The starting design was a 63-residue minibinder directed against a BPTI/Kunitz inhibitor domain-containing protein from the tick Amblyomma.

Target sequence: MKFLSIILLWGLNGVVPSPGDGLAKGEALESQSNGWETNVCFLRKNGNGTICQPLGYEIRYYYHQETDRCISFIPKSCGTTDGNNFAKREDCIKKCMPFSHCLVKKTGRKNNTNEGYTYLLGPDMCISAKYGVNAKYWPNANRFHTSYECHNTCAPGEPRK

Starting design: MEIYFRLRLDGSRAAEVFRELRDYFEDSGDDDIYFDPDDNGDEFRLEIYRGDDLLYRLVFRLR

In silico complex, binder last:
Amino acid sequence: MKFLSIILLWGLNGVVPSPGDGLAKGEALESQSNGWETNVCFLRKNGNGTICQPLGYEIRYYYHQETDRCISFIPKSCGTTDGNNFAKREDCIKKCMPFSHCLVKKTGRKNNTNEGYTYLLGPDMCISAKYGVNAKYWPNANRFHTSYECHNTCAPGEPRK
Amino acid sequence: MEIYFRLRLDGSRAAEVFRELRDYFEDSGDDDIYFDPDDNGDEFRLEIYRGDDLLYRLVFRLR
């Protein structure tokens, strides 16, 4: 049967151990994966950066549970960047917000007439688009009526132009 | 209104973003879009216009 619901969800969450395979790096010592402890999205923010000397300008990201957003920060210390700490916002969103409509761009068409915006994951920005009369908008899809709403929902930090 | 932000990214990331935005506008059929890249060594700036209107300005730190 292809819809083993609970087990399938655990399988997805345990994908790392499903290749239980040769991921025998230090994990082998811990016999079972760290369970839900390895889901970095629920850990405290790790505020470290990778640049120690001089402590340079570096932007990193963490998942903020209370707002369900990946938030940018400038590290004030250096060290290991494991846990809830991402170099790319895209990786944070894919890991910690896997069901967000922000992940699925809605390209417009030039010949449509309804002005709108969509969030592009790669560039990590909102961009204008034109949509048809039957288009679905946020919260049901990655389409927004204003740039501000798009940026405030999917883009990093506050909208600025 | 301009969107203005700065990232600490290497040059390959800036080129990747430029290509993704160019591909986006091609896919949408928006052929009135003009890209004006400027690399001064310390920063890469990418300005995107529709006609004479500045739509976006992106600034990447190259160091």
């Amino acid at each position: 049967m292809k819809f083993l619901s609970i087990i399938l969800l655990w399988g997805l969450n345990g994908v790392v151990p499903s290749p239980g395979d040769g991921l025998a790096k230090g994990e082998a010592l811990e016999s079972q994966s760290n369970g839900w402890e390895t889901n970095v999205c629920f850990l405290r923010k790790n505020g470290n950066g990778t640049i120690c000397q001089p402590l340079g300008y570096e932007i990193r990201y963490y998942y903020h549970q209370e707002t369900d957003r990946c938030i940018s920060f400038i590290p004030k210390s250096c060290g290991t960047t494991d846990g809830n700490n991402f170099a790319k916002r895209e990786d944070c969103i894919k890991k910690c917000m896997p069901f967000s409509h922000c992940l699925v761009k809605k390209t417009g068409r030039k010949n449509n007439t309804n002005e709108g915006y969509t969030y592009l994951l790669g560039p990590d920005m909102c961009i204008s688009a034109k949509y048809g009369v039957n288009a679905k908008y946020w919260p049901n899809a990655n389409r927004f009526h204003t740039s501000y709403e798009c940026h405030n929902t999917c883009a990093p930090g506050e909208p600025r132009k | 209104m301009e969107i203005y932000f700065r990232l600490r990214l290497d040059g390959s990331r800036a080129a990747e973003v430029f290509r993704e935005l160019r591909d986006y506008f091609e896919d949408s059929g928006d052929d009135d879009i003009y890209f004006d890249p400027d690399d001064n060594g310390d920063e890469f700036r990418l300005e995107i216009y529709r006609g004479d209107d500045l739509l976006y300005r992106l600034v990447f730190r190259l160091r």

The binder's first helix and fourth strand lay against target P123, M125 and I127, and the end of that helix reached the loop bearing target R109 and K110. All structures and binding effects described here were computed, and none was tested experimentally.

## Round 1: S28E

Binder S28, in the first helix, shared a backbone hydrogen bond with target K110. S28E was predicted to underperform the starting design by far. No reliable pose emerged, leaving the cause unclear.

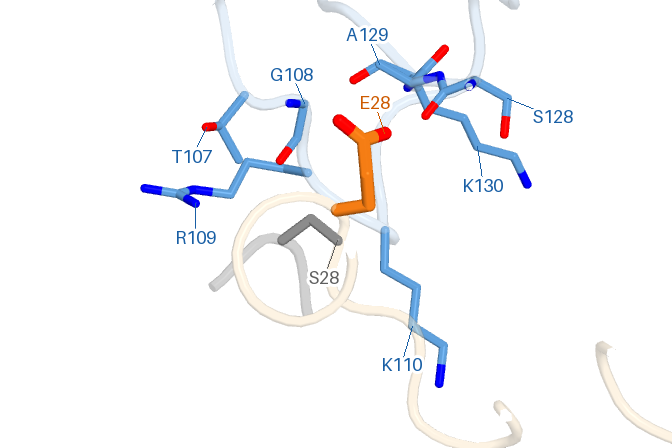
S28E overlaid on the earlier pose near target K110, with the old side chain gray, the new one orange and target residues blue. Here and below, any dashes link polar atoms that lie close in one sampled model; the discussion ignores those that don't recur across predictions.

## Round 2: M1F

M1F replaced the binder's first residue, which had no stable target contact. It sharply reduced predicted binding. The variant could not be placed confidently, which the contacts did not explain.

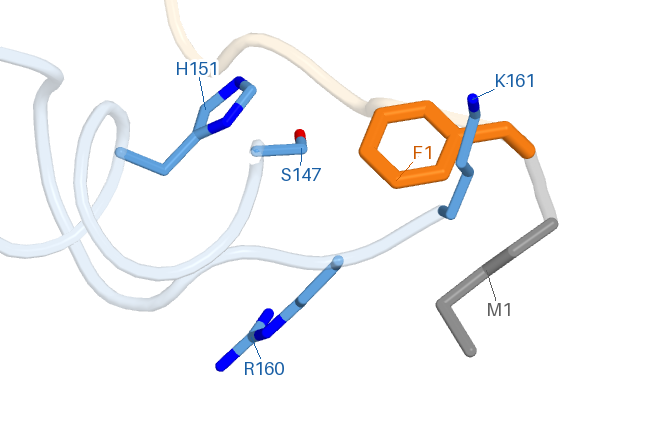
M1F overlaid on the earlier pose near target S147 and H151.

## Round 3: R50N

Binder R50, in the third strand, also lacked a persistent contact. With R50N, the modelled binder fell far behind the working design. Its pose was uncertain, and no lost contact accounted for this.

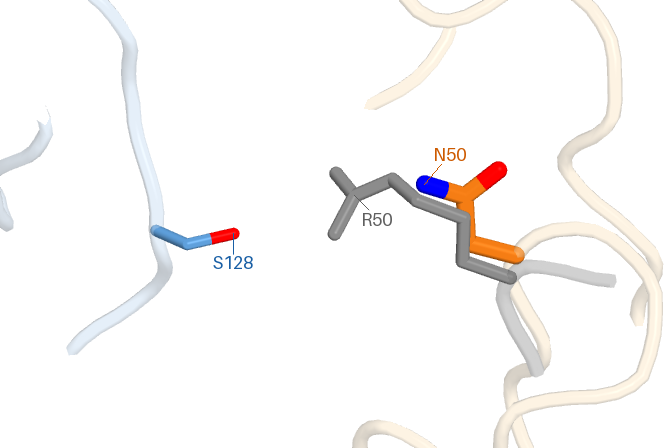
R50N overlaid on the earlier pose near target S128.

## Round 4: L7M

Binder L7, in the first strand, only grazed target I59. Incorporating L7M left predicted affinity about the same, and it was not retained. Methionine made no lasting contact, suggesting that the original one mattered little.

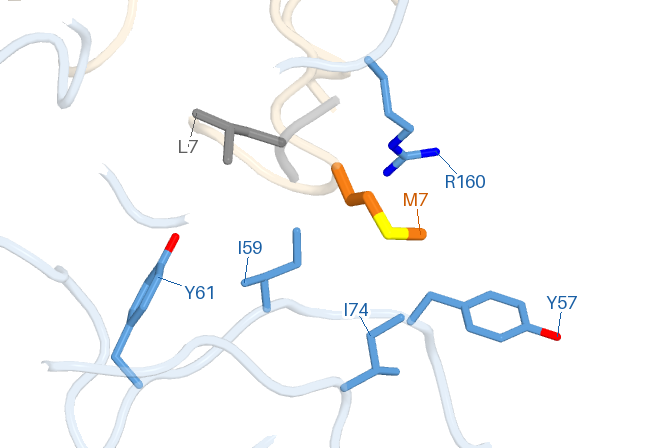
L7M near target Y57 and I59.

## Round 5: Y56A

Binder Y56, in the fourth strand, packed against target M125 and I127 and hydrogen-bonded to the S128 backbone. The computed effect of Y56A was severely detrimental. No dependable pose remained, probably because a methyl group could supply neither the ring's packing nor its hydrogen bond.

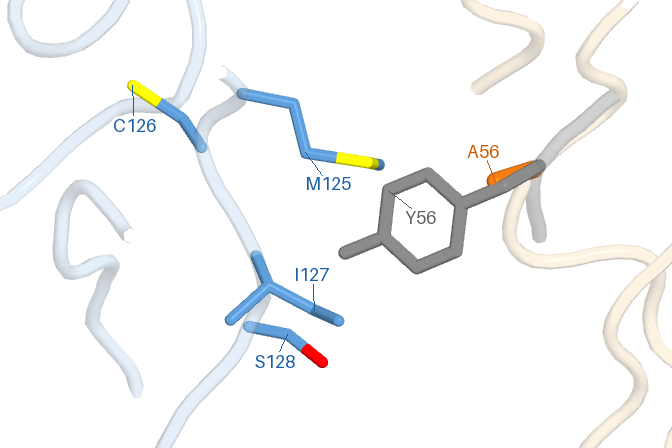
Y56A overlaid on the earlier pose near target M125, I127 and S128.

## Round 6: F25R

Binder F25, in the first helix, rested on target I127. Once F25R was introduced, the design became a much weaker predicted binder. It had no convincing pose; a flexible, charged side chain presumably replaced the ring poorly against this nonpolar surface.

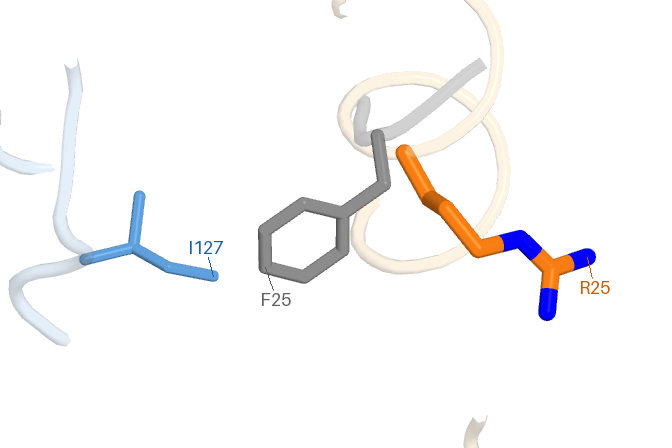
F25R overlaid on the earlier pose near target I127.

## Round 7: V17I

Binder V17, earlier in that helix, touched target P123. V17I outperformed the working design in the predictions and was carried forward. The pose shifted while isoleucine kept the contact, its extra carbon perhaps fitting the proline ring more closely.

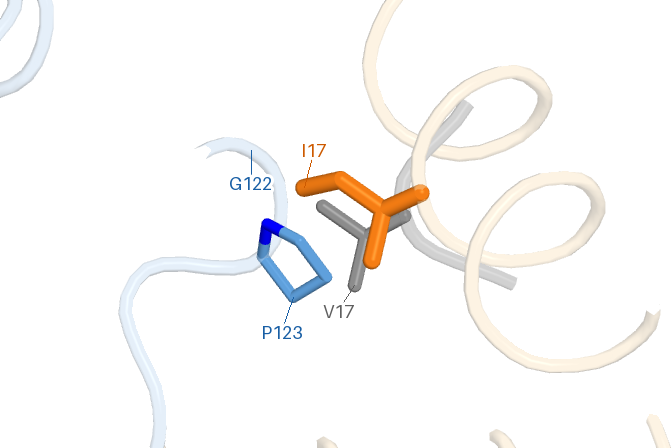
V17I beside target G122 and P123.

## Round 8: R6Y

Binder R6, in the first strand, hydrogen-bonded to the backbone of target P123 and D124. R6Y boosted predicted binding and joined the working design. Tyrosine kept the P123 bond and also packed against that proline, plausibly a better match because aromatic rings associate well with proline.

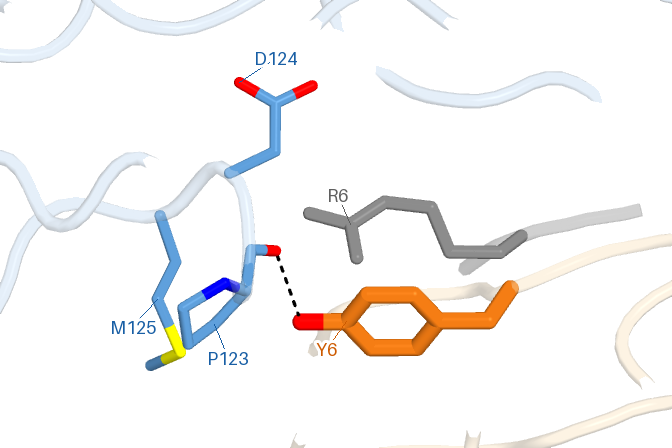
R6Y beside target P123, D124 and M125.

## Round 9: E2G/F25L

Binder E2, in the N-terminal loop, hydrogen-bonded to target S147, while binder F25 contacted target I127. With E2G/F25L, the binder was predicted to perform far below the working design. No pose was trustworthy. Losing either the carboxylate or the aromatic ring could have been responsible.

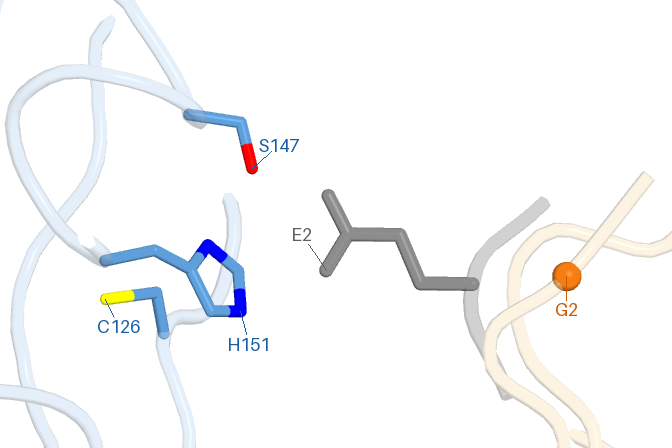
E2G overlaid on the earlier pose near target S147 and H151.

## Round 10: Y24H

Binder Y24, in the first helix, packed against target T107, T118, L120 and I127 and hydrogen-bonded to the S128 backbone. Incorporating Y24H scarcely altered predicted affinity, so tyrosine stayed. In a shifted pose, histidine kept T107, I127 and the hydrogen bond, although binder L58 lost target M125. A smaller ring apparently sufficed.

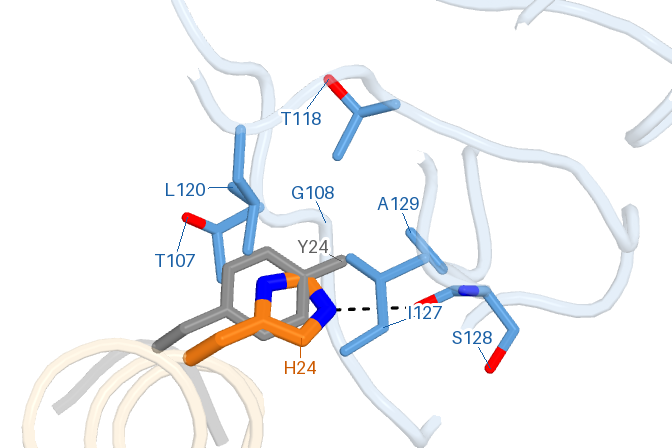
Y24H among target T107, T118, L120, I127 and S128.

## Round 11: F5S/Y24F

F5S/Y24F altered the same binder tyrosine along with F5, a first-strand residue without stable target contacts. The computed effect was roughly neutral, and the pair was set aside. Binder S5 likewise made no steady contact, while F24 preserved the packing without the hydrogen bond, suggesting that bond was dispensable.

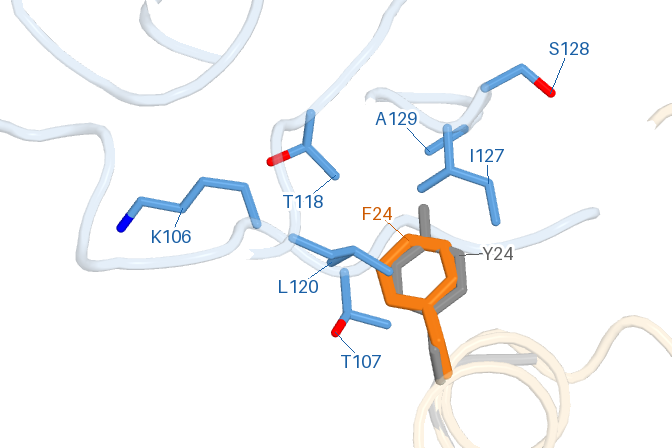
Y24F among target T107, T118, L120 and I127.

## Round 12: L58F

Binder L58, in the fourth strand, lay against target M125. Once L58F was introduced, predicted binding became far weaker. Phenylalanine still touched M125, but a salt bridge between binder R13 and target E90 disappeared. The ring may have been too bulky, though the contacts did not establish this.

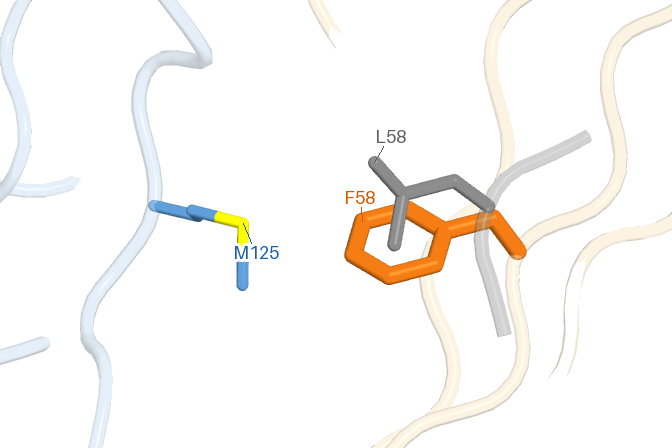
L58F beside target M125.

## Round 13: F5Y/Y56H

F5Y/Y56H changed the binder's noncontacting F5 and its Y56, which engaged target M125, I127 and S128. The pair was predicted to outperform the working design and was adopted.

Binder H56 preserved the tyrosine's interactions and added packing against target S128, while Y5 had no stable contact. Binder E2 gained packing with target S147 and H151, and binder Y4 with target C126. The R13 salt bridge was lost here too, so it seemed inessential. A compact polar ring may have let the sheet settle closer, but neither substitution could be credited alone.

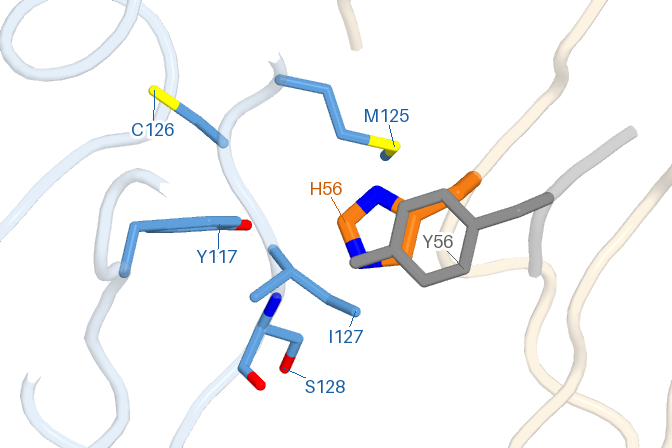
Y56H beside target M125, I127 and S128.

## Round 14: R8Y/L21F

Binder loop residue R8 hydrogen-bonded to the target G56 backbone and packed against Y57 and E58; binder L21, in the first helix, touched target P123 and M125. R8Y/L21F greatly reduced predicted binding.

Binder Y8 exchanged the arginine's contacts for target I59, and F21 additionally reached target L120 and I127. Binder I17 and F60 gained target M125, but E2 lost target H151, Y4 lost target C126, and Y6 lost its hydrogen bond. Either substitution might have displaced the first strand.

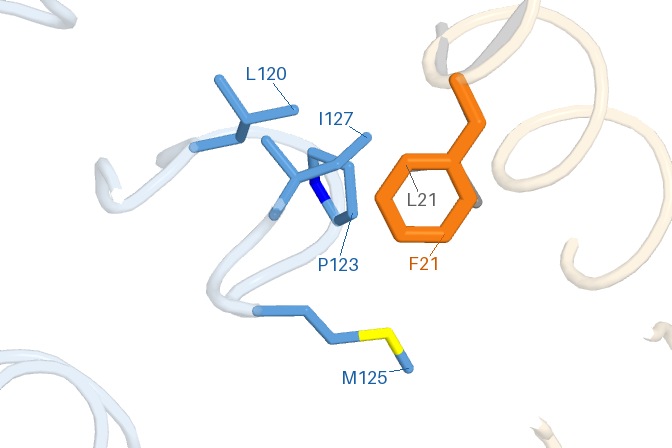
L21F among target L120, P123, M125 and I127.

## Round 15: L21I

L21I changed only the binder leucine facing target P123 and M125. The modelled binder outperformed the working design and replaced it. Isoleucine had the same partners, so the contacts did not explain the gain; its different branching may have fitted better.

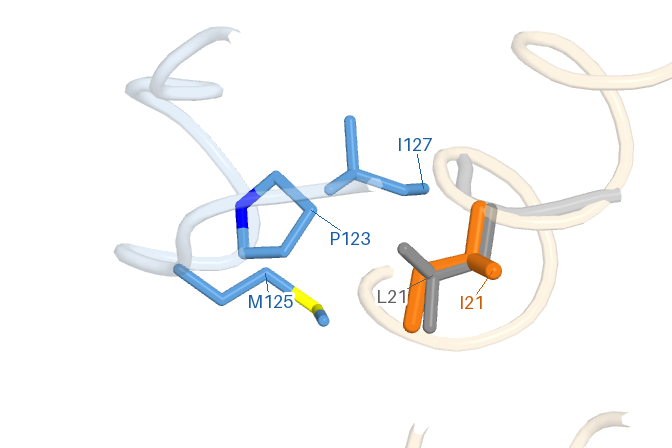
L21I near target P123 and M125, with the old binder overlaid on the new pose.

## Round 16: Y24F

Binder Y24 retained its packing and now hydrogen-bonded to the backbone of target G108 as well as S128. Incorporating Y24F alone left predicted affinity essentially unchanged, and it was not kept. The pose shifted, phenylalanine extended its packing to target A129, and binder S28 bonded to the G108 backbone, possibly offsetting the missing hydroxyl.

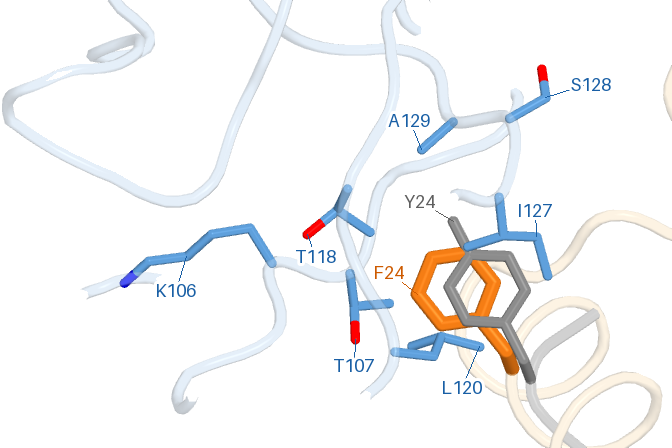
Y24F among target T107, T118, L120, I127 and A129.

## Round 17: S28E

S28E was applied to the current working design, in which binder S28 still shared its backbone bond with target K110. The predicted effect was strongly detrimental, and serine remained.

Glutamate kept that bond, packed against target G108 and R109, and hydrogen-bonded to the K130 backbone. However, the pose shifted, binder Y24 lost its bond to target G108, and binder L55 lost target S128. Together with round 1, this suggested that the longer side chain fitted poorly despite the nearby positive charges.

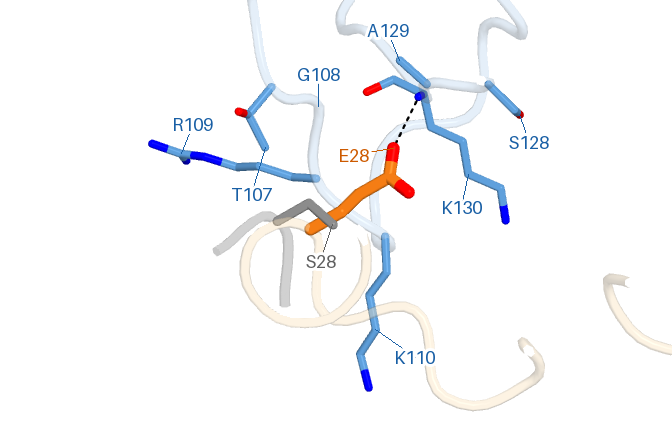
S28E near target G108, R109, K110 and K130.

## The resulting design

The best design was that of round 15, carrying F5Y/R6Y/V17I/L21I/Y56H. Its predicted binding far exceeded that of the start, and its interface was modelled with confidence.

Final design: MEIYYYLRLDGSRAAEIFREIRDYFEDSGDDDIYFDPDDNGDEFRLEIYRGDDLLHRLVFRLR

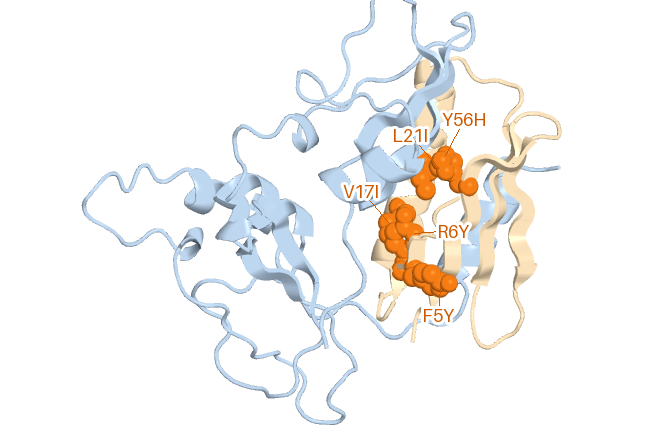
The final complex, with the target pale blue, the binder pale orange and side chains that differ from the start as orange spheres.

The predictions favored close nonpolar packing over target P123, M125 and I127: isoleucine at binder positions 17 and 21, phenylalanine at 25, leucine at 58, and a tyrosine at 6 that also bonded to the P123 backbone. Binder position 56 appeared to need a ring able to hydrogen-bond to the target S128 backbone, with histidine favored alongside F5Y. Position 24 accepted tyrosine, phenylalanine or histidine.

At the margins, the models supported keeping the binder's small S28 beside target K110 and, less certainly, E2 and R8, which were only changed in pairs. They argued against alanine at binder position 56, arginine at 25, glutamate at 28 and phenylalanine at 58, and, for unexplained reasons, against M1F and R50N. Additional contacts did not reliably improve predicted binding when established ones were lost.